Mutating a minibinder against an archaeal MIP18 family-like protein

The target is a MIP18 family-like domain-containing protein from Archaea.

Target sequence: MVDPQDLERKVLEALRTVIDPEIGISIVDMGLIREITADEEGNVHIKMTLTTPGCPLMNLLLLSAEEAAKSVEGVKNVKVELVF

Starting binder sequence: SDYYELLKTPNGRKLVRLAKKMHRILRRGLELPESDEREFEELARKVAGNRPYEHGISPGAVRMKNEPPIYQGAIYLLIRNEYGEIIARLAVHH

This is the structural model for those sequences.
């Protein structure tokens, strides 16, 4: 059992380590993360946007966000959903 | 954020000041005045000149199930040379 609120905050902080390589700031600080929700079982759902559909960095950033969220203690599953 | 090159010109200094003002507004969860957005775009164009550039205003809010939104937006400008290399950058963020 994990505290979903604490897990959501920890995931947000982990996502701050994911840096857009051109702009040089985190995807969180860029405003690309729209929503983070977690349940008591450690399932995490992240809604993320990108500034340009079809961006060449899209797959890198999505994978990096997933891996950063997975690194948080208590996270069991991560779904990153692209929204626009 | 390395905006030293921007501080060398009056328009670059104005751009940095405006970006910081706009960021303070975004951090409060407020809408930017349309005049500030237009002025930022005009200054970005003047600073970039004929060089390729990209700018953005990202008024982000992270929504979490059990907390108030956290405002994390950014104001940025990238100026490139003809070879695509970044030669000037502004990124004002949390």
């Amino acid at each position: 059992m994990v505290d979903p609120q604490d897990l959501e905050r920890k995931v947000l902080e982990a996502l701050r380590t994911v840096i857009d390589p051109e702009i040089g700031i985190s995807i969180v600080d860029m405003g690309l993360i729209r929503e983070i929700t977690a349940d008591e079982e450690g399932n995490v759902h992240i809604k993320m946007t990108l500034t340009t559909p079809g961006c060449p960095l899209m797959n890198l950033l999505l994978l990096s966000a997933e891996e950063a969220a997975k690194s948080v203690e208590g996270v069991k599953n991560v779904k990153v959903e692209l929204v626009f | 954020s390395d905006y030293y090159e921007l501080l060398k010109t009056p328009n670059g200094r104005k751009l940095v000041r405006l970006a910081k003002k706009m960021h303070r507004i975004l951090r409060r969860g407020l809408e930017l005045p349309e005049s500030d957005e237009r002025e930022f775009e005009e200054l970005a164009r003047k600073v970039a000149g004929n060089r390729p550039y990209e700018h953005g205003i990202s008024p982000g809010a992270v929504r979490m199930k059990n907390e108030p939104p956290i405002y994390q937006g950014a104001i940025y400008l990238l100026i490139r040379n003809e070879y695509g290399e970044i030669i000037a950058r502004l990124a004002v963020h949390h």

All structures and binding effects here are computed predictions, not measurements.

1. Is the binder predicted to gain or lose affinity with M64R and K65Y? Result: Likely to lose a great deal, so the starting design remains the parent sequence. In a binder loop, Met64 rests against the target's Glu8 and Leu12, while the backbone of binder Lys65 hydrogen-bonds to that glutamate. The variant has no reliable modelled pose. Placing a charge beside leucine may be costly, but the two mutations cannot be judged separately.

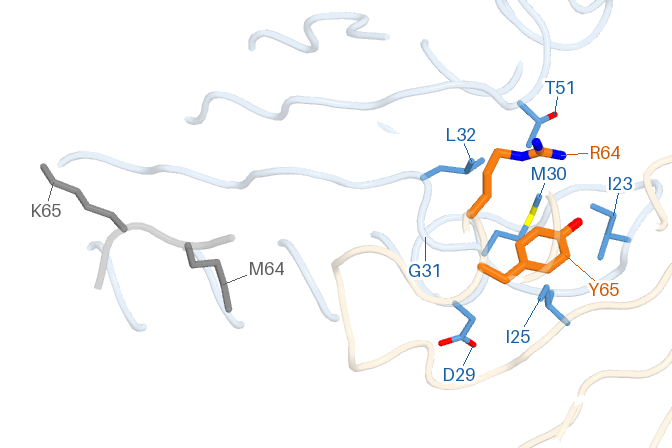
M64R and K65Y overlaid on the parent pose, with old side chains gray, new ones orange and target residues, including Ile23, Asp29 and Met30, blue. In every panel, a dashed line is a polar contact in that particular model; the description keeps to bonds found in a majority of the models.

2. Is Y71P with Q72V an upgrade over the parent sequence? Result: No, it is a large predicted downgrade. In the binder's second strand, Tyr71 makes no steady contact, while Gln72 hydrogen-bonds to target Arg16 and touches target Val28. The variant cannot be placed confidently. Proline can disrupt a strand and valine cannot form that hydrogen bond, so either might contribute.

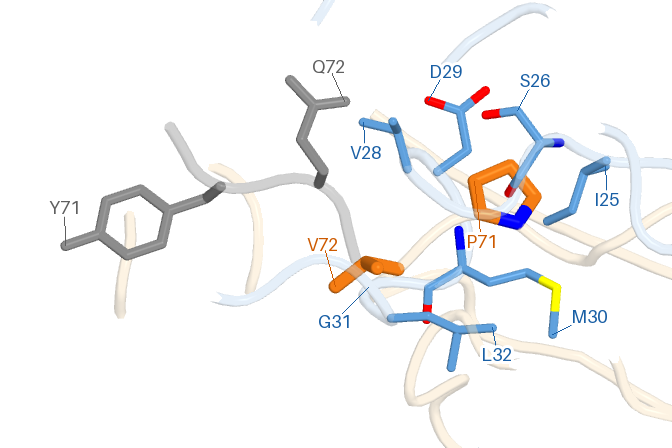
Y71P and Q72V overlaid on the parent pose, with target Val28, Asp29 and Met30.

3. Is P59Y expected to make this a weaker binder? Result: Not weaker, just about equivalent in the prediction, and it is not kept. Pro59, in the binder's first strand, only grazes target Arg34. Tyrosine also brushes target Met30 and Gly31, apparently too lightly to matter.

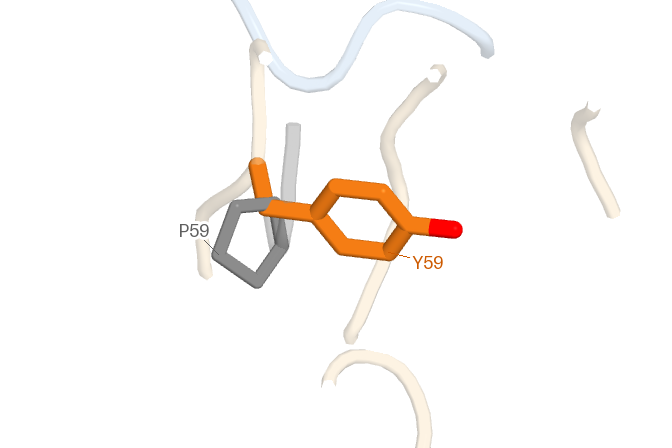
P59Y, with no target residue near enough to draw.

4. What happens to computed affinity when R89A and H93N are introduced? Result: Predicted affinity falls sharply. Arg89, in the binder's third strand, hydrogen-bonds to the backbone of target Glu22 and lies against target Ile23. The binder's loop residue His93 covers target Ile25 and Asp29. Shortening both leaves no dependable pose, perhaps because the isoleucines lose cover.

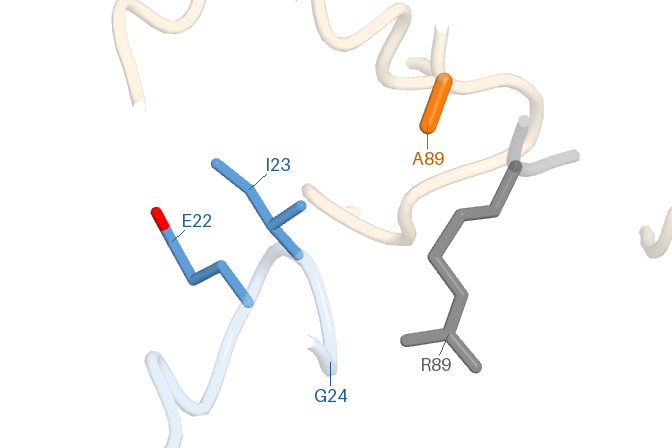
R89A overlaid on the parent pose, with target Glu22, Ile23 and Gly24.

5. Is the R89W variant expected to gain or lose affinity? Result: Likely to lose heavily. Its position on the target becomes uncertain. Tryptophan offers ample nonpolar surface, but its rigid ring presumably cannot reproduce the way arginine reaches both target Ile23 and the backbone of target Glu22.

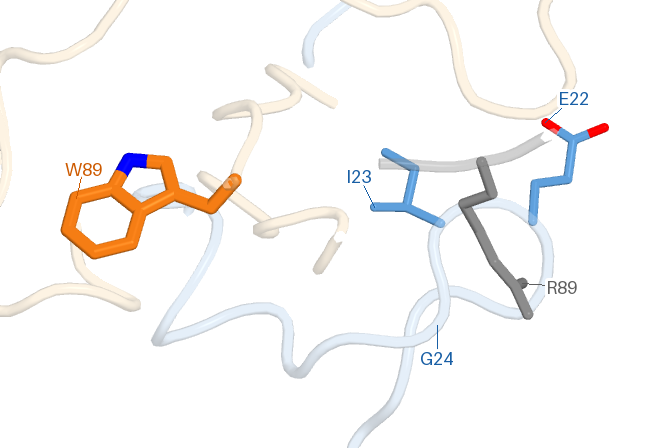
R89W overlaid on the parent pose, with target Glu22, Ile23 and Gly24.

6. Is S35K an upgrade for binding? Result: No, it is a predicted sideways move and is not carried forward. Neither serine nor lysine contacts the target steadily from this spot in the binder's third helix, which probably explains why the added charge matters little.

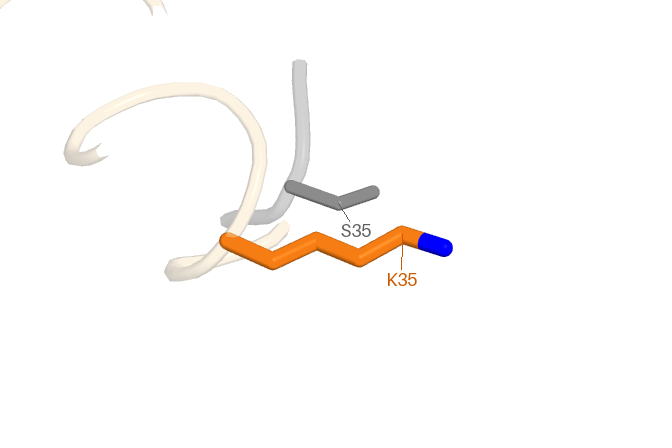
S35K, with no target residue within drawing range.

7. Might A61Y weaken modelled binding? Result: Yes, the binder is predicted to be weaker. Ala61, in the binder's first strand, lightly touches target Ile33 and Arg34. With tyrosine no convincing pose emerges, so there may be too little room for a ring.

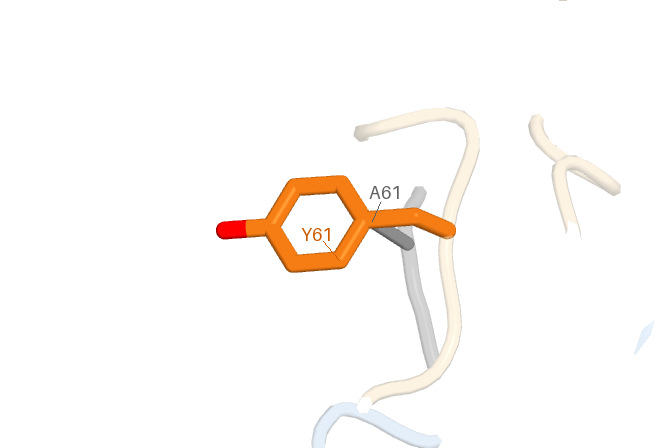
A61Y, with no target residue close enough to show.

8. What does K65R do to predicted affinity? Result: Computed affinity drops steeply. The binder's loop residue Lys65 bonds to target Glu8 through its backbone, and arginine preserves both backbone and charge. Yet the variant has no reliable pose, which the contacts do not explain.

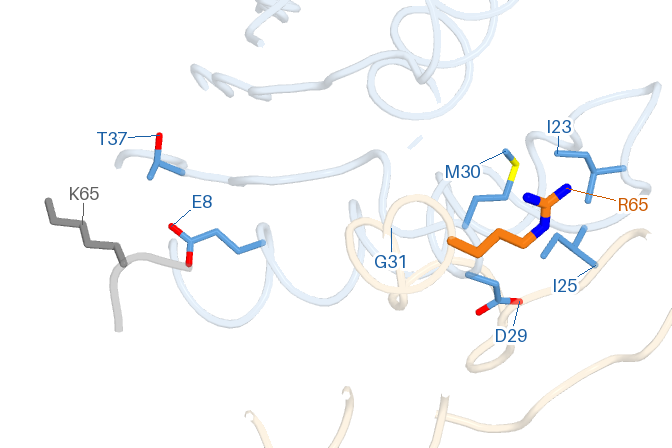
K65R overlaid on the parent pose, with target residues including Glu8 and Thr37.

9. Are M64D and H94Y predicted to raise or lower affinity? Result: They are expected to lower it greatly. Both sit in binder loops, where Met64 leans on target Glu8 and Leu12, and His94 skims target Asp29. The new complex is uncertain. Aspartate could repel the glutamate and give up the leucine contact, although its effect is not isolated.

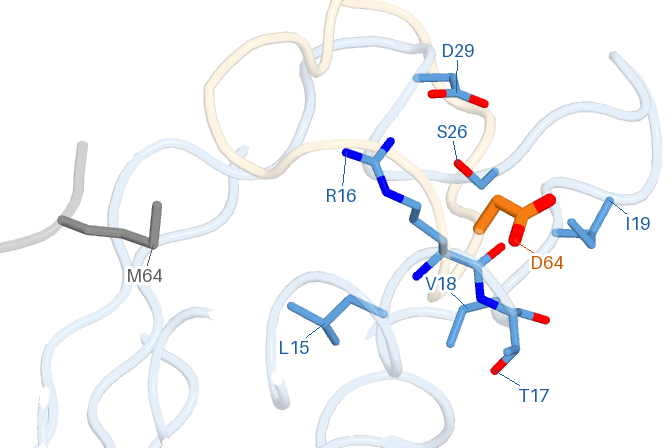
M64D overlaid on the parent pose, with target Leu15, Arg16 and Asp29.

10. Is Y76E with H93Y an upgrade over the parent sequence? Result: No, it is a predicted downgrade. Tyr76, in the binder's second strand, lies on target Ile23, and binder His93 meets target Ile25 and Asp29. No trustworthy pose remains. Glutamate is a poor partner for isoleucine, though the larger ring at binder position 93 could also interfere.

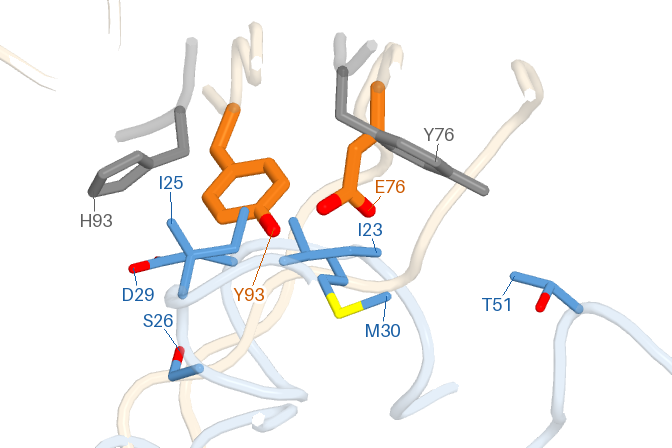
Y76E and H93Y overlaid on the parent pose, with target Ile23, Ile25 and Asp29.

11. Is V62D with K65S predicted to give a weaker binder? Result: Yes, a much weaker one is expected. Val62, in the binder's first strand, nestles among target Leu12, Ile33 and Ile36, and the backbone of binder Lys65 bonds to target Glu8. The variant finds no clear placement. Burying a charge in that hydrophobic cluster is a plausible cause, but serine may share the blame.

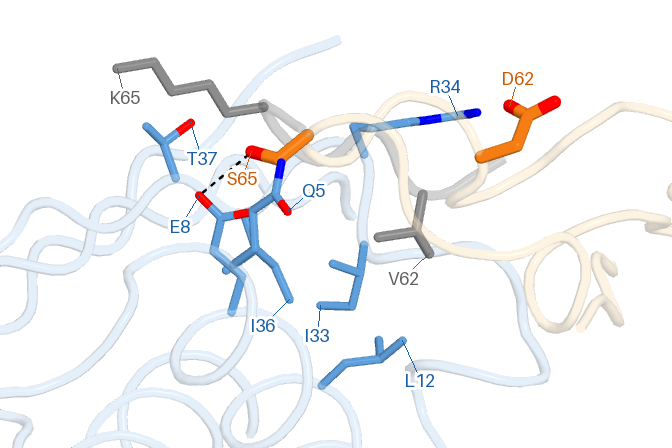
V62D and K65S, with target Glu8, Leu12, Ile33 and Ile36.

12. What happens to predicted affinity with R89N? Result: Modelled affinity falls. The pose again becomes doubtful. Asparagine can donate hydrogen bonds, but it may be too short to reach target Glu22 and Ile23 as arginine does in this parent sequence.

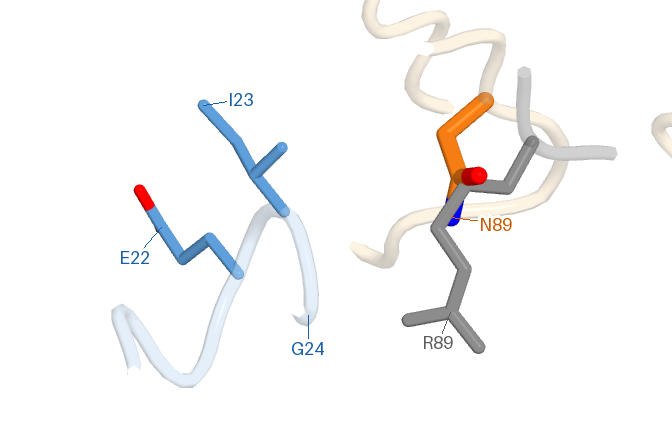
R89N, with target Glu22, Ile23 and Gly24.

13. Is a variant with R80A and R89G expected to gain or lose affinity? Result: Likely to lose a lot. Arg80, in the binder's second strand, forms a salt bridge with target Glu22, whose backbone is held by binder Arg89. Without these side chains the binder has no settled pose. Losing both links may be responsible, and glycine could also loosen the strand.

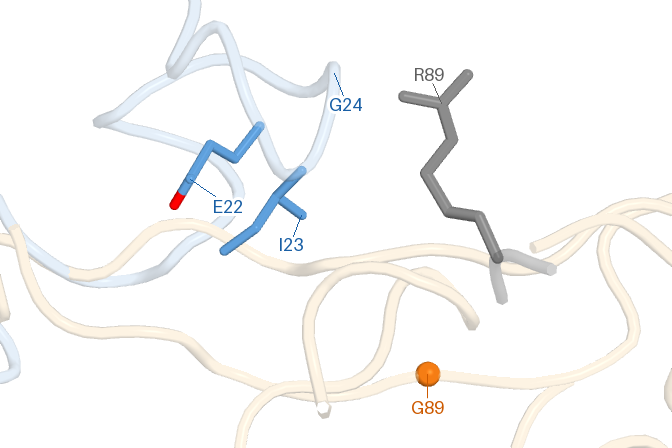
R89G overlaid on the parent pose, with target Glu22, Ile23 and Gly24.

14. Do R63Y and Q72N upgrade binding? Result: No, they are a large computed downgrade, and the starting design is still the parent sequence. Arg63, in the binder's first strand, pairs backbone to backbone with target Arg34 and Ile36, while binder Gln72 reaches target Arg16 and Val28. The variant cannot be positioned reliably. Tyrosine might disturb the pairing, or the shorter, polar asparagine might cover the valine poorly.

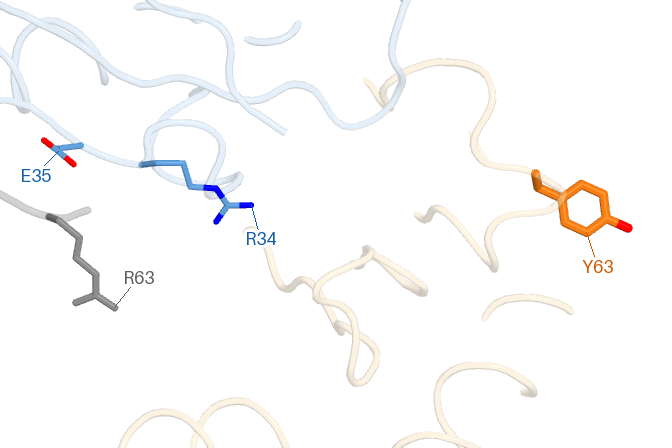
R63Y overlaid on the parent pose, with target Arg34 and Glu35.

15. Is Y76G expected to make the binder weaker? Result: Yes, weaker binding is predicted. Glycine removes the ring that binder Tyr76 lays on target Ile23, and the pose becomes unclear. Lost hydrophobic contact and a more flexible second strand are both reasonable explanations.

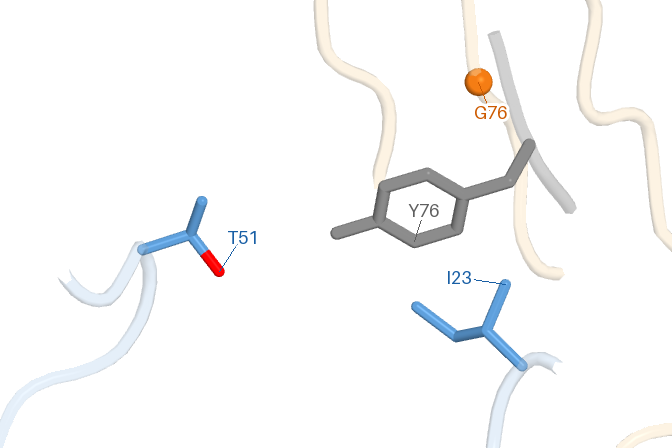
Y76G, with target Ile23 and Thr51.

16. What happens to computed affinity when Q72V and L78I are introduced? Result: Predicted affinity rises greatly, and both mutations enter the parent sequence. In the binder's second strand, Val72 stays on target Val28 but gives up the hydrogen bond to target Arg16, while Ile78 keeps target Ile23 and leaves target Glu22. Elsewhere, binder Ser58 trades its hydrogen bond to target Met30 for packing, binder Gly73 gains a backbone bond with target Asp29, and binder Ala74 meets target Ile25. The salt bridge from binder Arg80 disappears. Both new residues are beta-branched and favor strands, so they may seat the sheet better, though neither can be credited alone. In hindsight, proline looks the likelier problem in round 2.

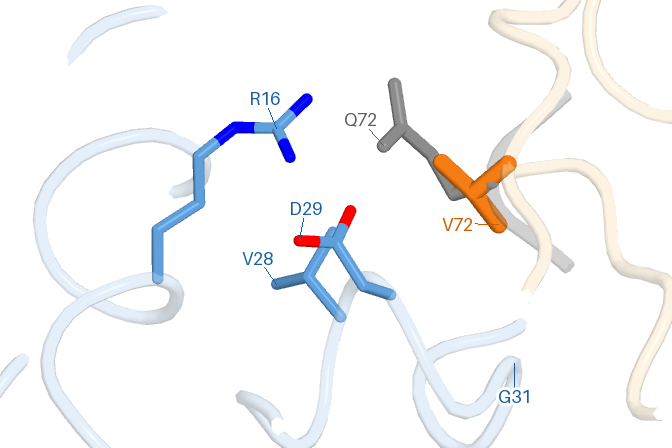
Q72V, with target Arg16, Val28 and Asp29.

17. Is the S58P variant predicted to gain or lose affinity? Result: Likely to lose substantially, so the parent sequence stands. Ser58, in the binder's first strand, touches target Met30, whereas proline makes no lasting contact. Nearby, binder Val62 loses target Leu12 and picks up target Glu35. Proline's constrained backbone may be shifting the strand.

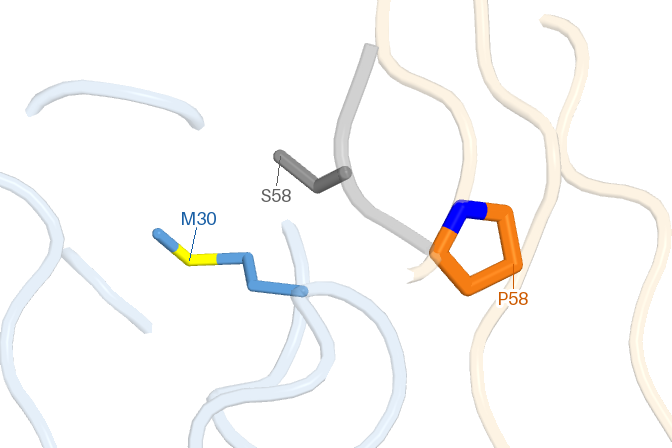
S58P, with target Met30.

18. Is S58F an upgrade over the parent sequence? Result: Yes, it is a predicted upgrade and is carried forward. Phenylalanine keeps serine's contact with target Met30 and extends to target Ile23, while binder Met64 and Ile70 gain contact with target Leu12. The ring probably helps by spanning two hydrophobic side chains without restricting the backbone as proline does.

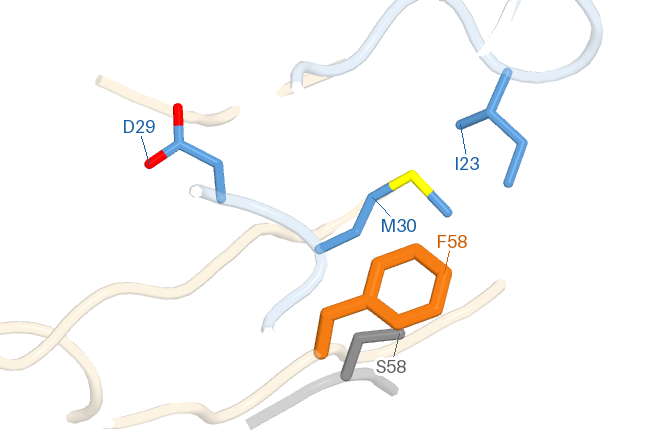
S58F, with target Ile23, Asp29 and Met30.

19. Is R89E expected to make this a weaker binder? Result: Not weaker, just about equivalent by prediction, and it is not kept. Binder Arg89 now hydrogen-bonds to the backbone of target Ile23, while glutamate makes no steady contact. Given the earlier losses at this position, the tolerance suggests that the remodelled interface depends less on arginine, although glutamate is untested in the starting design.

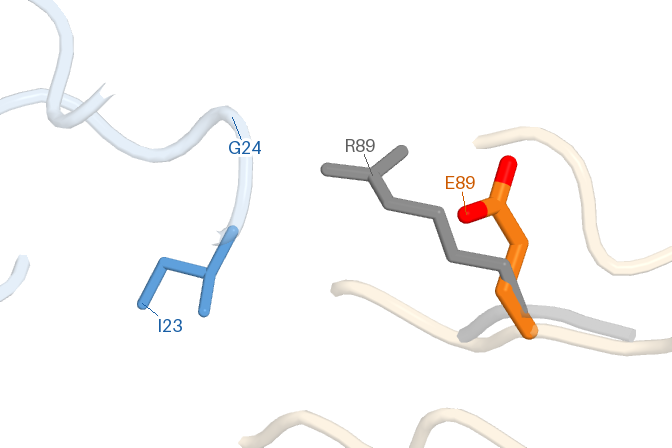
R89E, with target Ile23 and Gly24.

The best design carries S58F, Q72V and L78I. It has a confidently modelled interface and is predicted to bind far better than the start.

Final binder sequence: SDYYELLKTPNGRKLVRLAKKMHRILRRGLELPESDEREFEELARKVAGNRPYEHGIFPGAVRMKNEPPIYVGAIYLIIRNEYGEIIARLAVHH

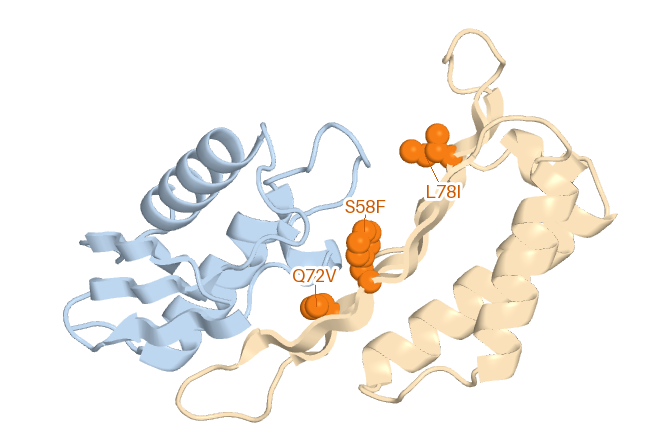
The final complex, with the target pale blue, the binder pale orange and side chains that differ from the start as orange spheres.

For this target, the predictions favor a sheet that presents hydrophobic side chains. Aromatic residues at binder positions 58 and 76 cover the target's Ile23, Ile25 and Met30, with binder Ala74, Ala91 and His93 alongside. The beta-branched pair Val72 and Ile78 suits the binder's second strand, with the valine on target Val28. At a second patch, nonpolar binder Val62, Met64 and Ile70 gather around target Leu12, while binder Arg63 pairs with the backbone of target Arg34 and Ile36 and forms a salt bridge with target Glu35.

The predictions also favor keeping the binder's small Ala61 and its Lys65. Arginine is the safest choice at binder position 89, although the improved design tolerates glutamate. The predictions disfavor proline or glycine substitutions in the contacting strands and, on the less certain evidence of paired mutations, charges at binder positions 62, 64 and 76.